The starting design is a 73-residue helical minibinder, modelled against a Streptomyces protein annotated as an amino acid transporter (possibly a single domain of it).

Starting binder: MLEALIAFARDFFRANGFSRRDESDFVDGLRVVGADSYEALARVANAFFSYIDYSPRPYSTMLDALEEFRRSQ

Target: MQITCAARNALGWVVPMNITDLFDVLDALQSAETPCWVAGGWGVDVLVGRQTREHRDVDLALDAAKETEALRALEALGYCIETDQRPARVELAAPGRRWADLHPVVFDDEGVGRQADLQGGFFVYPPDAFVTGTFQGRSIPCLSVSQQLAFRCGYTLRDVDRHDIAQLQGLSGRRQD

Co-folded model of the target and the binder:
Amino acid sequence: MQITCAARNALGWVVPMNITDLFDVLDALQSAETPCWVAGGWGVDVLVGRQTREHRDVDLALDAAKETEALRALEALGYCIETDQRPARVELAAPGRRWADLHPVVFDDEGVGRQADLQGGFFVYPPDAFVTGTFQGRSIPCLSVSQQLAFRCGYTLRDVDRHDIAQLQGLSGRRQD
Amino acid sequence: MLEALIAFARDFFRANGFSRRDESDFVDGLRVVGADSYEALARVANAFFSYIDYSPRPYSTMLDALEEFRRSQ
């Protein structure tokens, strides 16, 4: 049994981030010349090419060398740091229940990315983890199918994980043209 | 049972560096649902962590901690 819509609304959890909010973030970061890749649930939908579910935040992998520029760009857009768990992540919030969750990635000389986790280790991004999806005719940098699946391996899954895995598996099973 | 689950949740959020807002929002979820079982807390966690992280790791970690808590009762 899922928690009810009424309970989620009463808690203030249910204000989804819309496509306009996503594009505003991407435009601000592009204008600031800060490389970023859409991760998380929006990243899955960018790979699919359509929105498949509600998303409450945008998750971004970004070049850690450009973190200060990225933060400044989002602050100019009206975002402020709400949760600071650097070096692993920093989450910003803006009025209207908009969230951008930044995951700084440090790249080595071979182009392999490493993102700190909360337990003193790191997540690995091979160079082929960074791809481009098409969403509403816009080319959007995002994480690959393989990387999205890798992030869901070895854990007890949420309902949204099962949904997203099914979407990703559908892409892997499709004939590529 | 609710108050014990709330205490567990507060300890978890604090130990894992979540904000006071996240802690408060989760606790409010437990109260609104009237969570009186480990399964009810797990359902609140499923919904809540879908909201705040792109990976299942925080949810999975909370369920592991909940099982340890369950065994200690």

Every structure and outcome described here is computed, not measured.

The binder's third helix lies along target I3, W13 and V160. The next loop hydrogen-bonds through its backbone to target R158 and sets binder Y54 against target H103 and F151. The fourth helix covers target Y155 and T156. This design is the current lead until a variant outranks it.

What follows from R21I and R43N, when binder R21 forms a salt bridge with target E82 and binder R43 hydrogen-bonds to the backbone of target M1?

The variant ranks lower. Asparagine keeps the bond, but isoleucine finds no lasting partner, and the binder shifts so that its R20 pairs with target E82. Losing the original salt bridge may be the cost, though neither edit is tested alone.

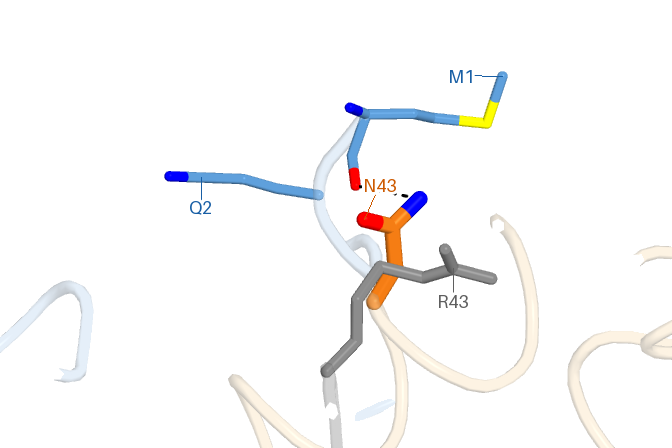
R43N near target M1 and Q2, with the old side chain gray, the new one orange and target residues blue. In every panel, a dashed line is a polar contact in that particular model; the text follows the consensus of the predictions, so the two can differ.

Binder S55 bonds through its backbone to target R158, while binder R57 pairs with target D117 and touches F123 and Y155. How do S55Y and R57F fare?

They rank about level with the current lead, which stays. Tyrosine keeps the backbone bond and reaches target F151, while phenylalanine meets target Q119 and Y155. The new ring contacts may offset the lost salt bridge.

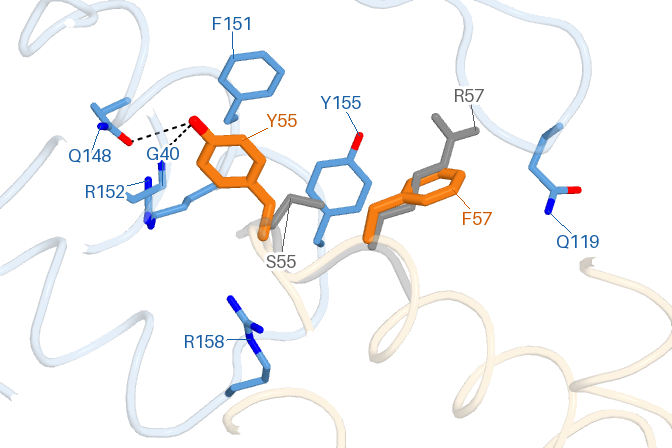
S55Y and R57F among target Q119, F151, Y155 and R158.

What about R43E, at the contact with target M1, together with S60Y, where serine rests against target Y155 and bonds to the backbone of T156?

This pair is predicted to be very harmful. The binder cannot be placed reliably, so there are no contacts to interpret. A bulky ring may not fit at position 60, but the charge reversal could also matter.

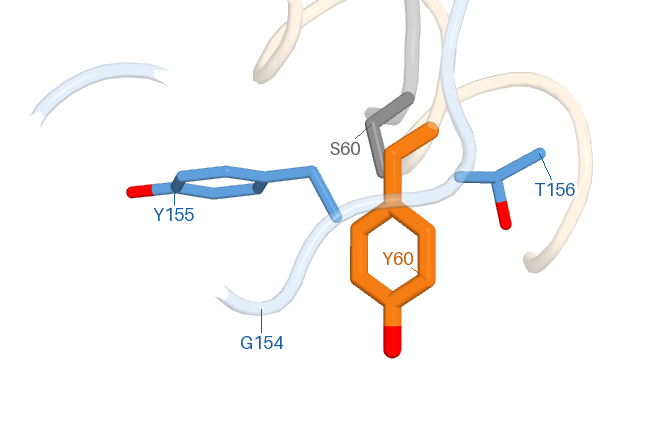
S60Y beside target G154, Y155 and T156.

Binder S19 only grazes target T83, and binder R21 pairs with target E82. What do S19A and R21K do?

They are predicted to be harmless but are not carried forward. Alanine settles against target T83, and lysine still touches target E82 without the salt bridge, which suggests that the bridge itself is dispensable.

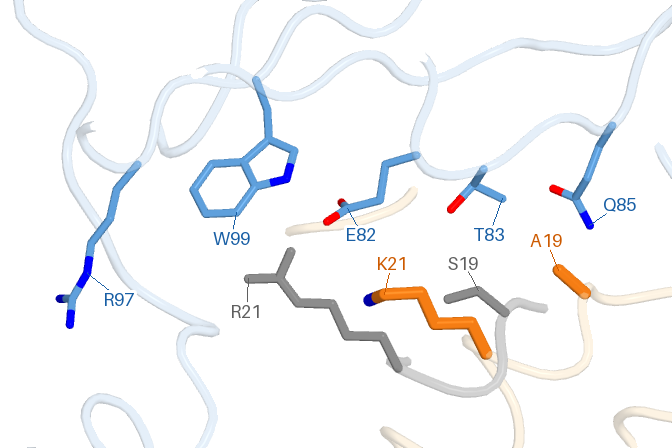
S19A and R21K near target E82, T83 and W99.

How does S60Y, at the bond to target T156, fare alongside V44Y, which replaces a valine resting on target W13?

The variant ranks far lower, with no dependable binding arrangement. Two variants with this result now share S60Y, which casts suspicion on it without clearing V44Y.

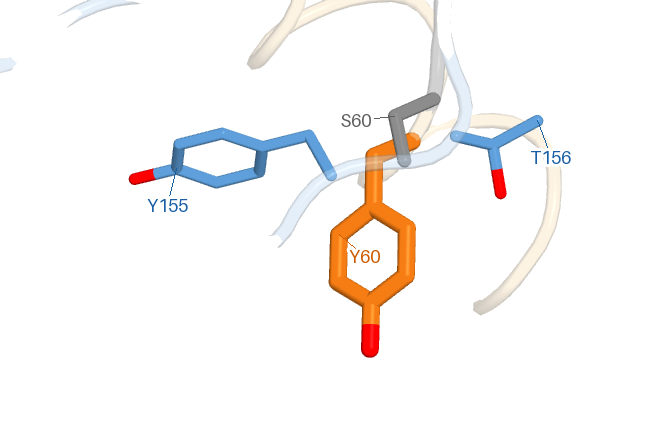
S60Y with target Y155 and T156.

Binder S60 and L63 both contact target T156. What happens with S60A and L63A?

The result is far inferior by the score. Both positions let go of target T156, and binder D53 and Y54 lose their backbone bonds to target R158. The fourth helix's grip may therefore help position the neighbouring loop.

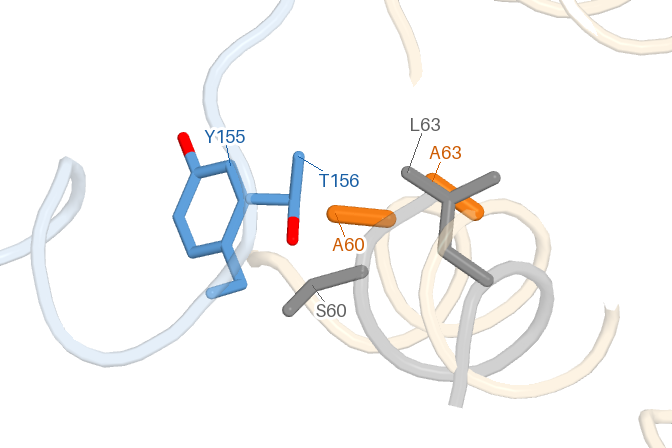
S60A and L63A beside target Y155 and T156.

Binder G17 makes a backbone bond to target Q85, and binder S50 sits against target V160. What is the effect of G17A and S50A?

The variant ranks higher and becomes the current lead, carrying both edits forward. Both contacts persist, binder Y51 gains target V14, and binder R21 gains target W99, although binder Y54 loses its bond to target R158. Alanine plausibly suits the nonpolar valine and steadies the helix, while replacing glycine may stiffen the loop. The credit cannot be divided.

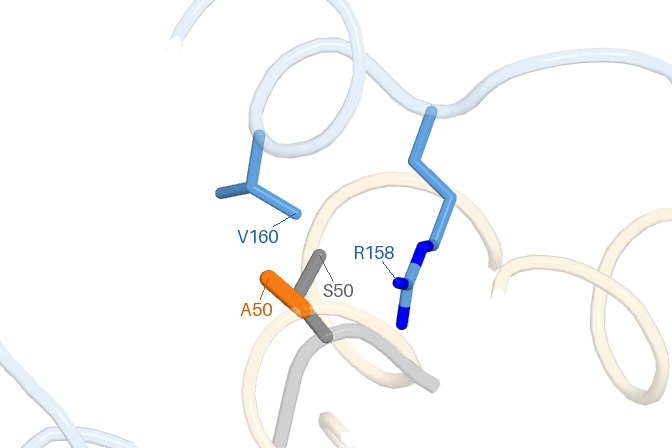
S50A near target R158 and V160.

In this lead, binder D28 brushes target L11, while binder D53 pairs with target R53 and bonds to H55, close to the target's acidic D57 and D59. Where do D28V and D53S rank?

They rank lower. Valine remains at the margin, and serine trades the aspartate's contacts for a backbone bond to target R158. The salt bridge may be worth more than relief from the nearby negative charges.

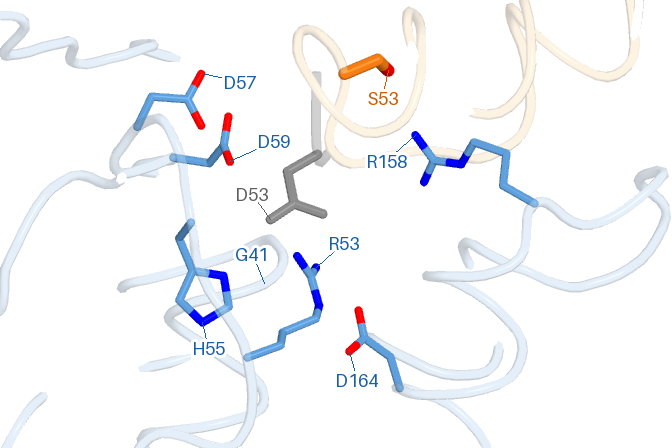
D53S among target R53, H55, D57, D59 and R158.

What comes of R43E and A50V, at the contacts with target M1 and V160 respectively?

By the score, this variant is much inferior. Both new residues keep those contacts, and binder Y51 loses target V14, which hardly explains so large a drop.

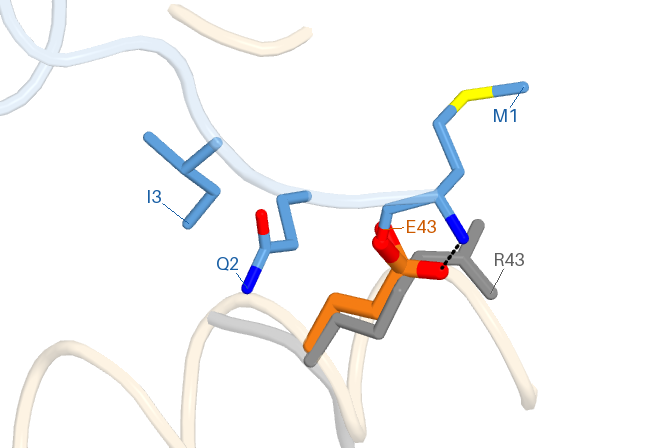
R43E beside target M1, Q2 and I3.

Binder A47 touches target I3, and binder Y54 nestles among target A39, D59, H103 and F151, hydrogen-bonding to Q115 and Y125. How do A47S and Y54L compare?

They are predicted to be harmful. Serine only skims target W13. Leucine keeps much of the packing but neither hydrogen bond, suggesting that this pocket favors a ring with a polar tip.

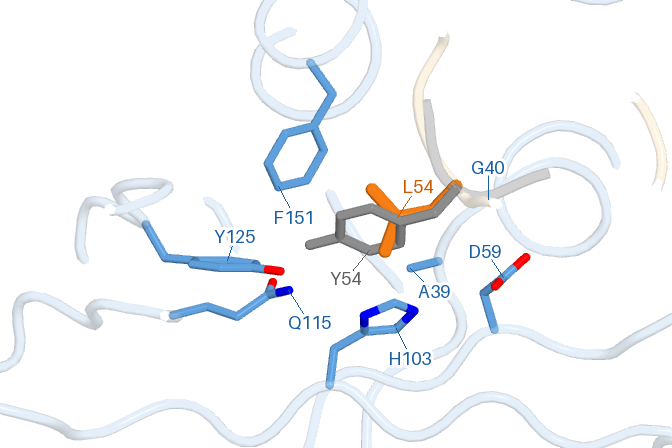
Y54L among target D59, H103, Q115, Y125 and F151.

What if A17I changes the residue bonded to target Q85, while F48I replaces a ring lying on target W13?

The variant ranks far lower, and its placement is uncertain. Branched isoleucine might strain the loop or cover the tryptophan poorly, but no reliable contacts are available to decide.

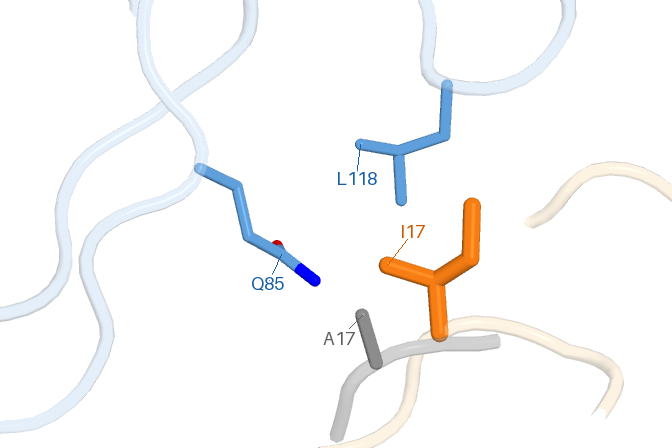
A17I near target Q85 and L118, with the variant overlaid on the lead's pose.

Binder V44 now touches target I3 and W13, and binder S60 still bonds to target T156. What do V44I and S60Y yield?

The prediction is of great harm, again without a trustworthy pose. Since even a conservative partner edit gives this result, tyrosine at position 60 is the likely cause.

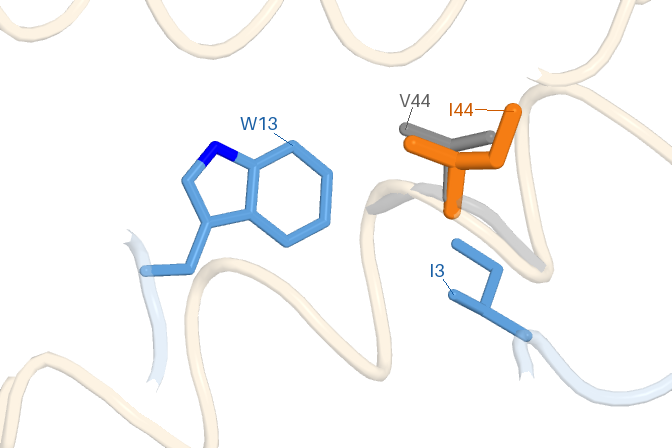
V44I near target I3 and W13, with the variant overlaid on the lead's pose.

The backbones of binder A17 and S55 bond to target Q85 and R158 respectively. How do A17P and S55P perform?

They are far inferior by the score. Binder P17 keeps its bond, whereas P55 loses its own and leans on target F123 and F151. Binder Y54 also loses its bond to target Q115. Proline is rigid and lacks a backbone NH, so it may distort this loop.

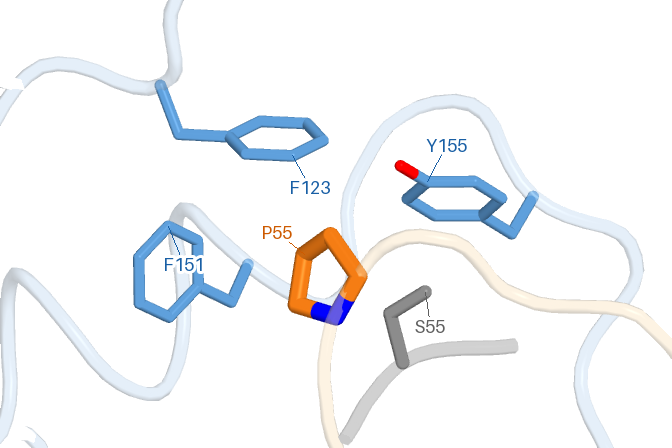
S55P near target F123, F151 and Y155, with the old binder overlaid on the new pose.

Binder Y51 lies against target W13, V14 and R56, and binder D53 pairs with target R53. What results from Y51F and D53T?

This variant ranks lower. Phenylalanine stays engaged, with target R8, V14 and R56, but threonine swaps the salt bridge for a backbone bond to target R158. Binder Y54 loses its bonds to target Q115 and Y125. The resemblance to D53S points toward the missing aspartate.

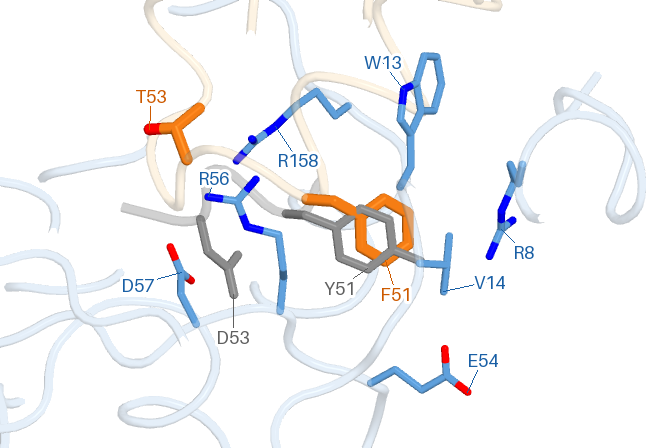
Y51F and D53T among target R8, V14, R56 and R158.

What happens with R57E, at the salt bridge to target D117, and S60N, at the backbone of target T156?

Together they are predicted to be helpful, and both enter the current lead. Although close to the like-charged target D117, glutamate keeps contact with target F123 and Y155 and bonds to the backbone of L118. Asparagine preserves the bond to target T156, and binder P58 gains target L118. The new hold on that leucine may outweigh the repulsion, though neither edit is isolated.

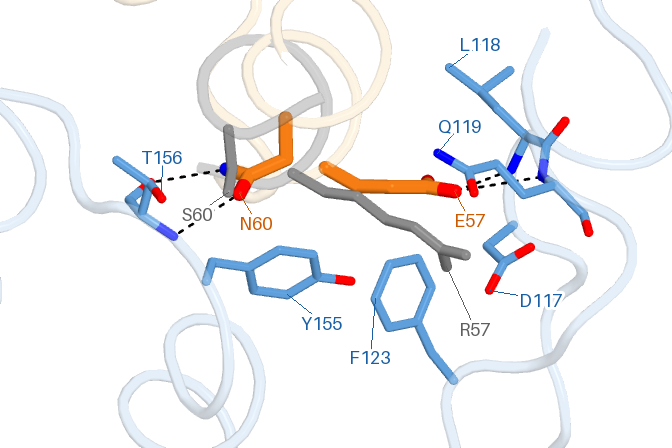
R57E and S60N among target D117, L118, Y155 and T156.

Binder A17 now only brushes target T83 to Q85, while binder D25 touches target W13 and makes a backbone bond to it. Where do A17V and D25P land?

They rank far lower. Valine makes a backbone bond to target Q85, and proline keeps the bond to target W13 but loses the packing. Binder F18 and S19 lose contacts too. Proline may disturb the second helix, or valine may crowd the loop.

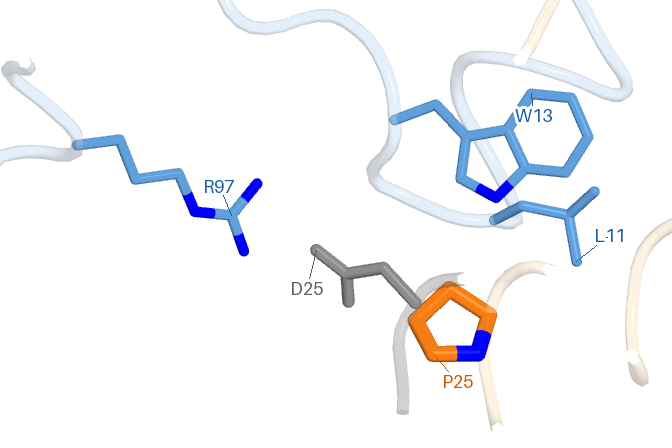
D25P near target L11, W13 and R97.

Binder A50 rests on target V160, and binder D53 engages target R53 and the backbone of G41. What do A50Y and D53L bring?

They are predicted to be severely harmful, and no credible pose emerges. Crowding at position 50 and a greasy side chain in a charged site are both plausible causes.

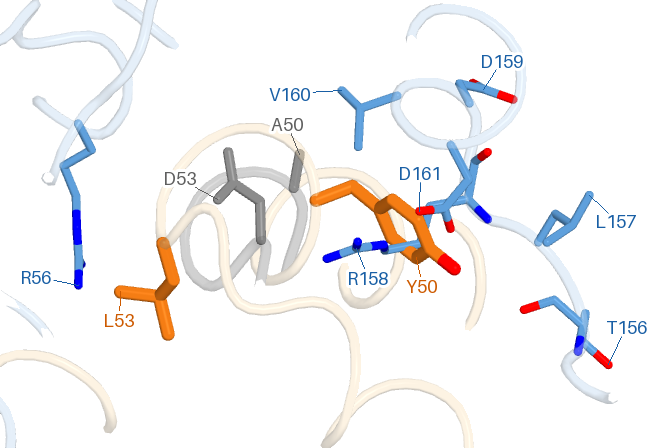
A50Y and D53L near target R56, R158 and V160, with the variant overlaid on the lead's pose.

The best design overall carries G17A, S50A, R57E and S60N. It ranks far higher than the start, and its interface is predicted with confidence.

Final binder: MLEALIAFARDFFRANAFSRRDESDFVDGLRVVGADSYEALARVANAFFAYIDYSPEPYNTMLDALEEFRRSQ

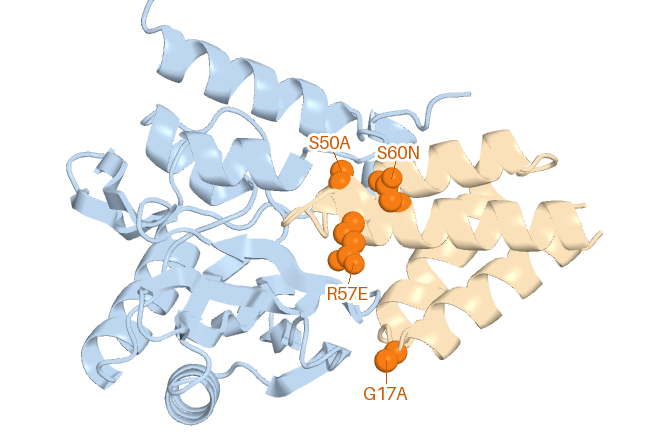
The final complex, with the target pale blue, the binder pale orange and the changed side chains as orange spheres.

The predictions favor a binder whose nonpolar V44, A47, F48 and A50 cover target I3, W13 and V160, and whose loop backbone bonds to target R158. In that loop they favor aspartate at 53, facing target R53, and tyrosine at 54, bonding to target Q115 and Y125. Binder position 60 suits a compact polar residue that bonds to target T156, best as asparagine alongside glutamate at 57, which reaches target L118. Alanine is favored at binder positions 17 and 50.

The clearest thing to avoid is tyrosine at 60. Less certainly, because the edits come in pairs, the predictions disfavor residues larger than alanine at 17 or 50, glutamate at 43, proline at 25 or 55, and removing the binder's F48 ring or its contacts with target T156.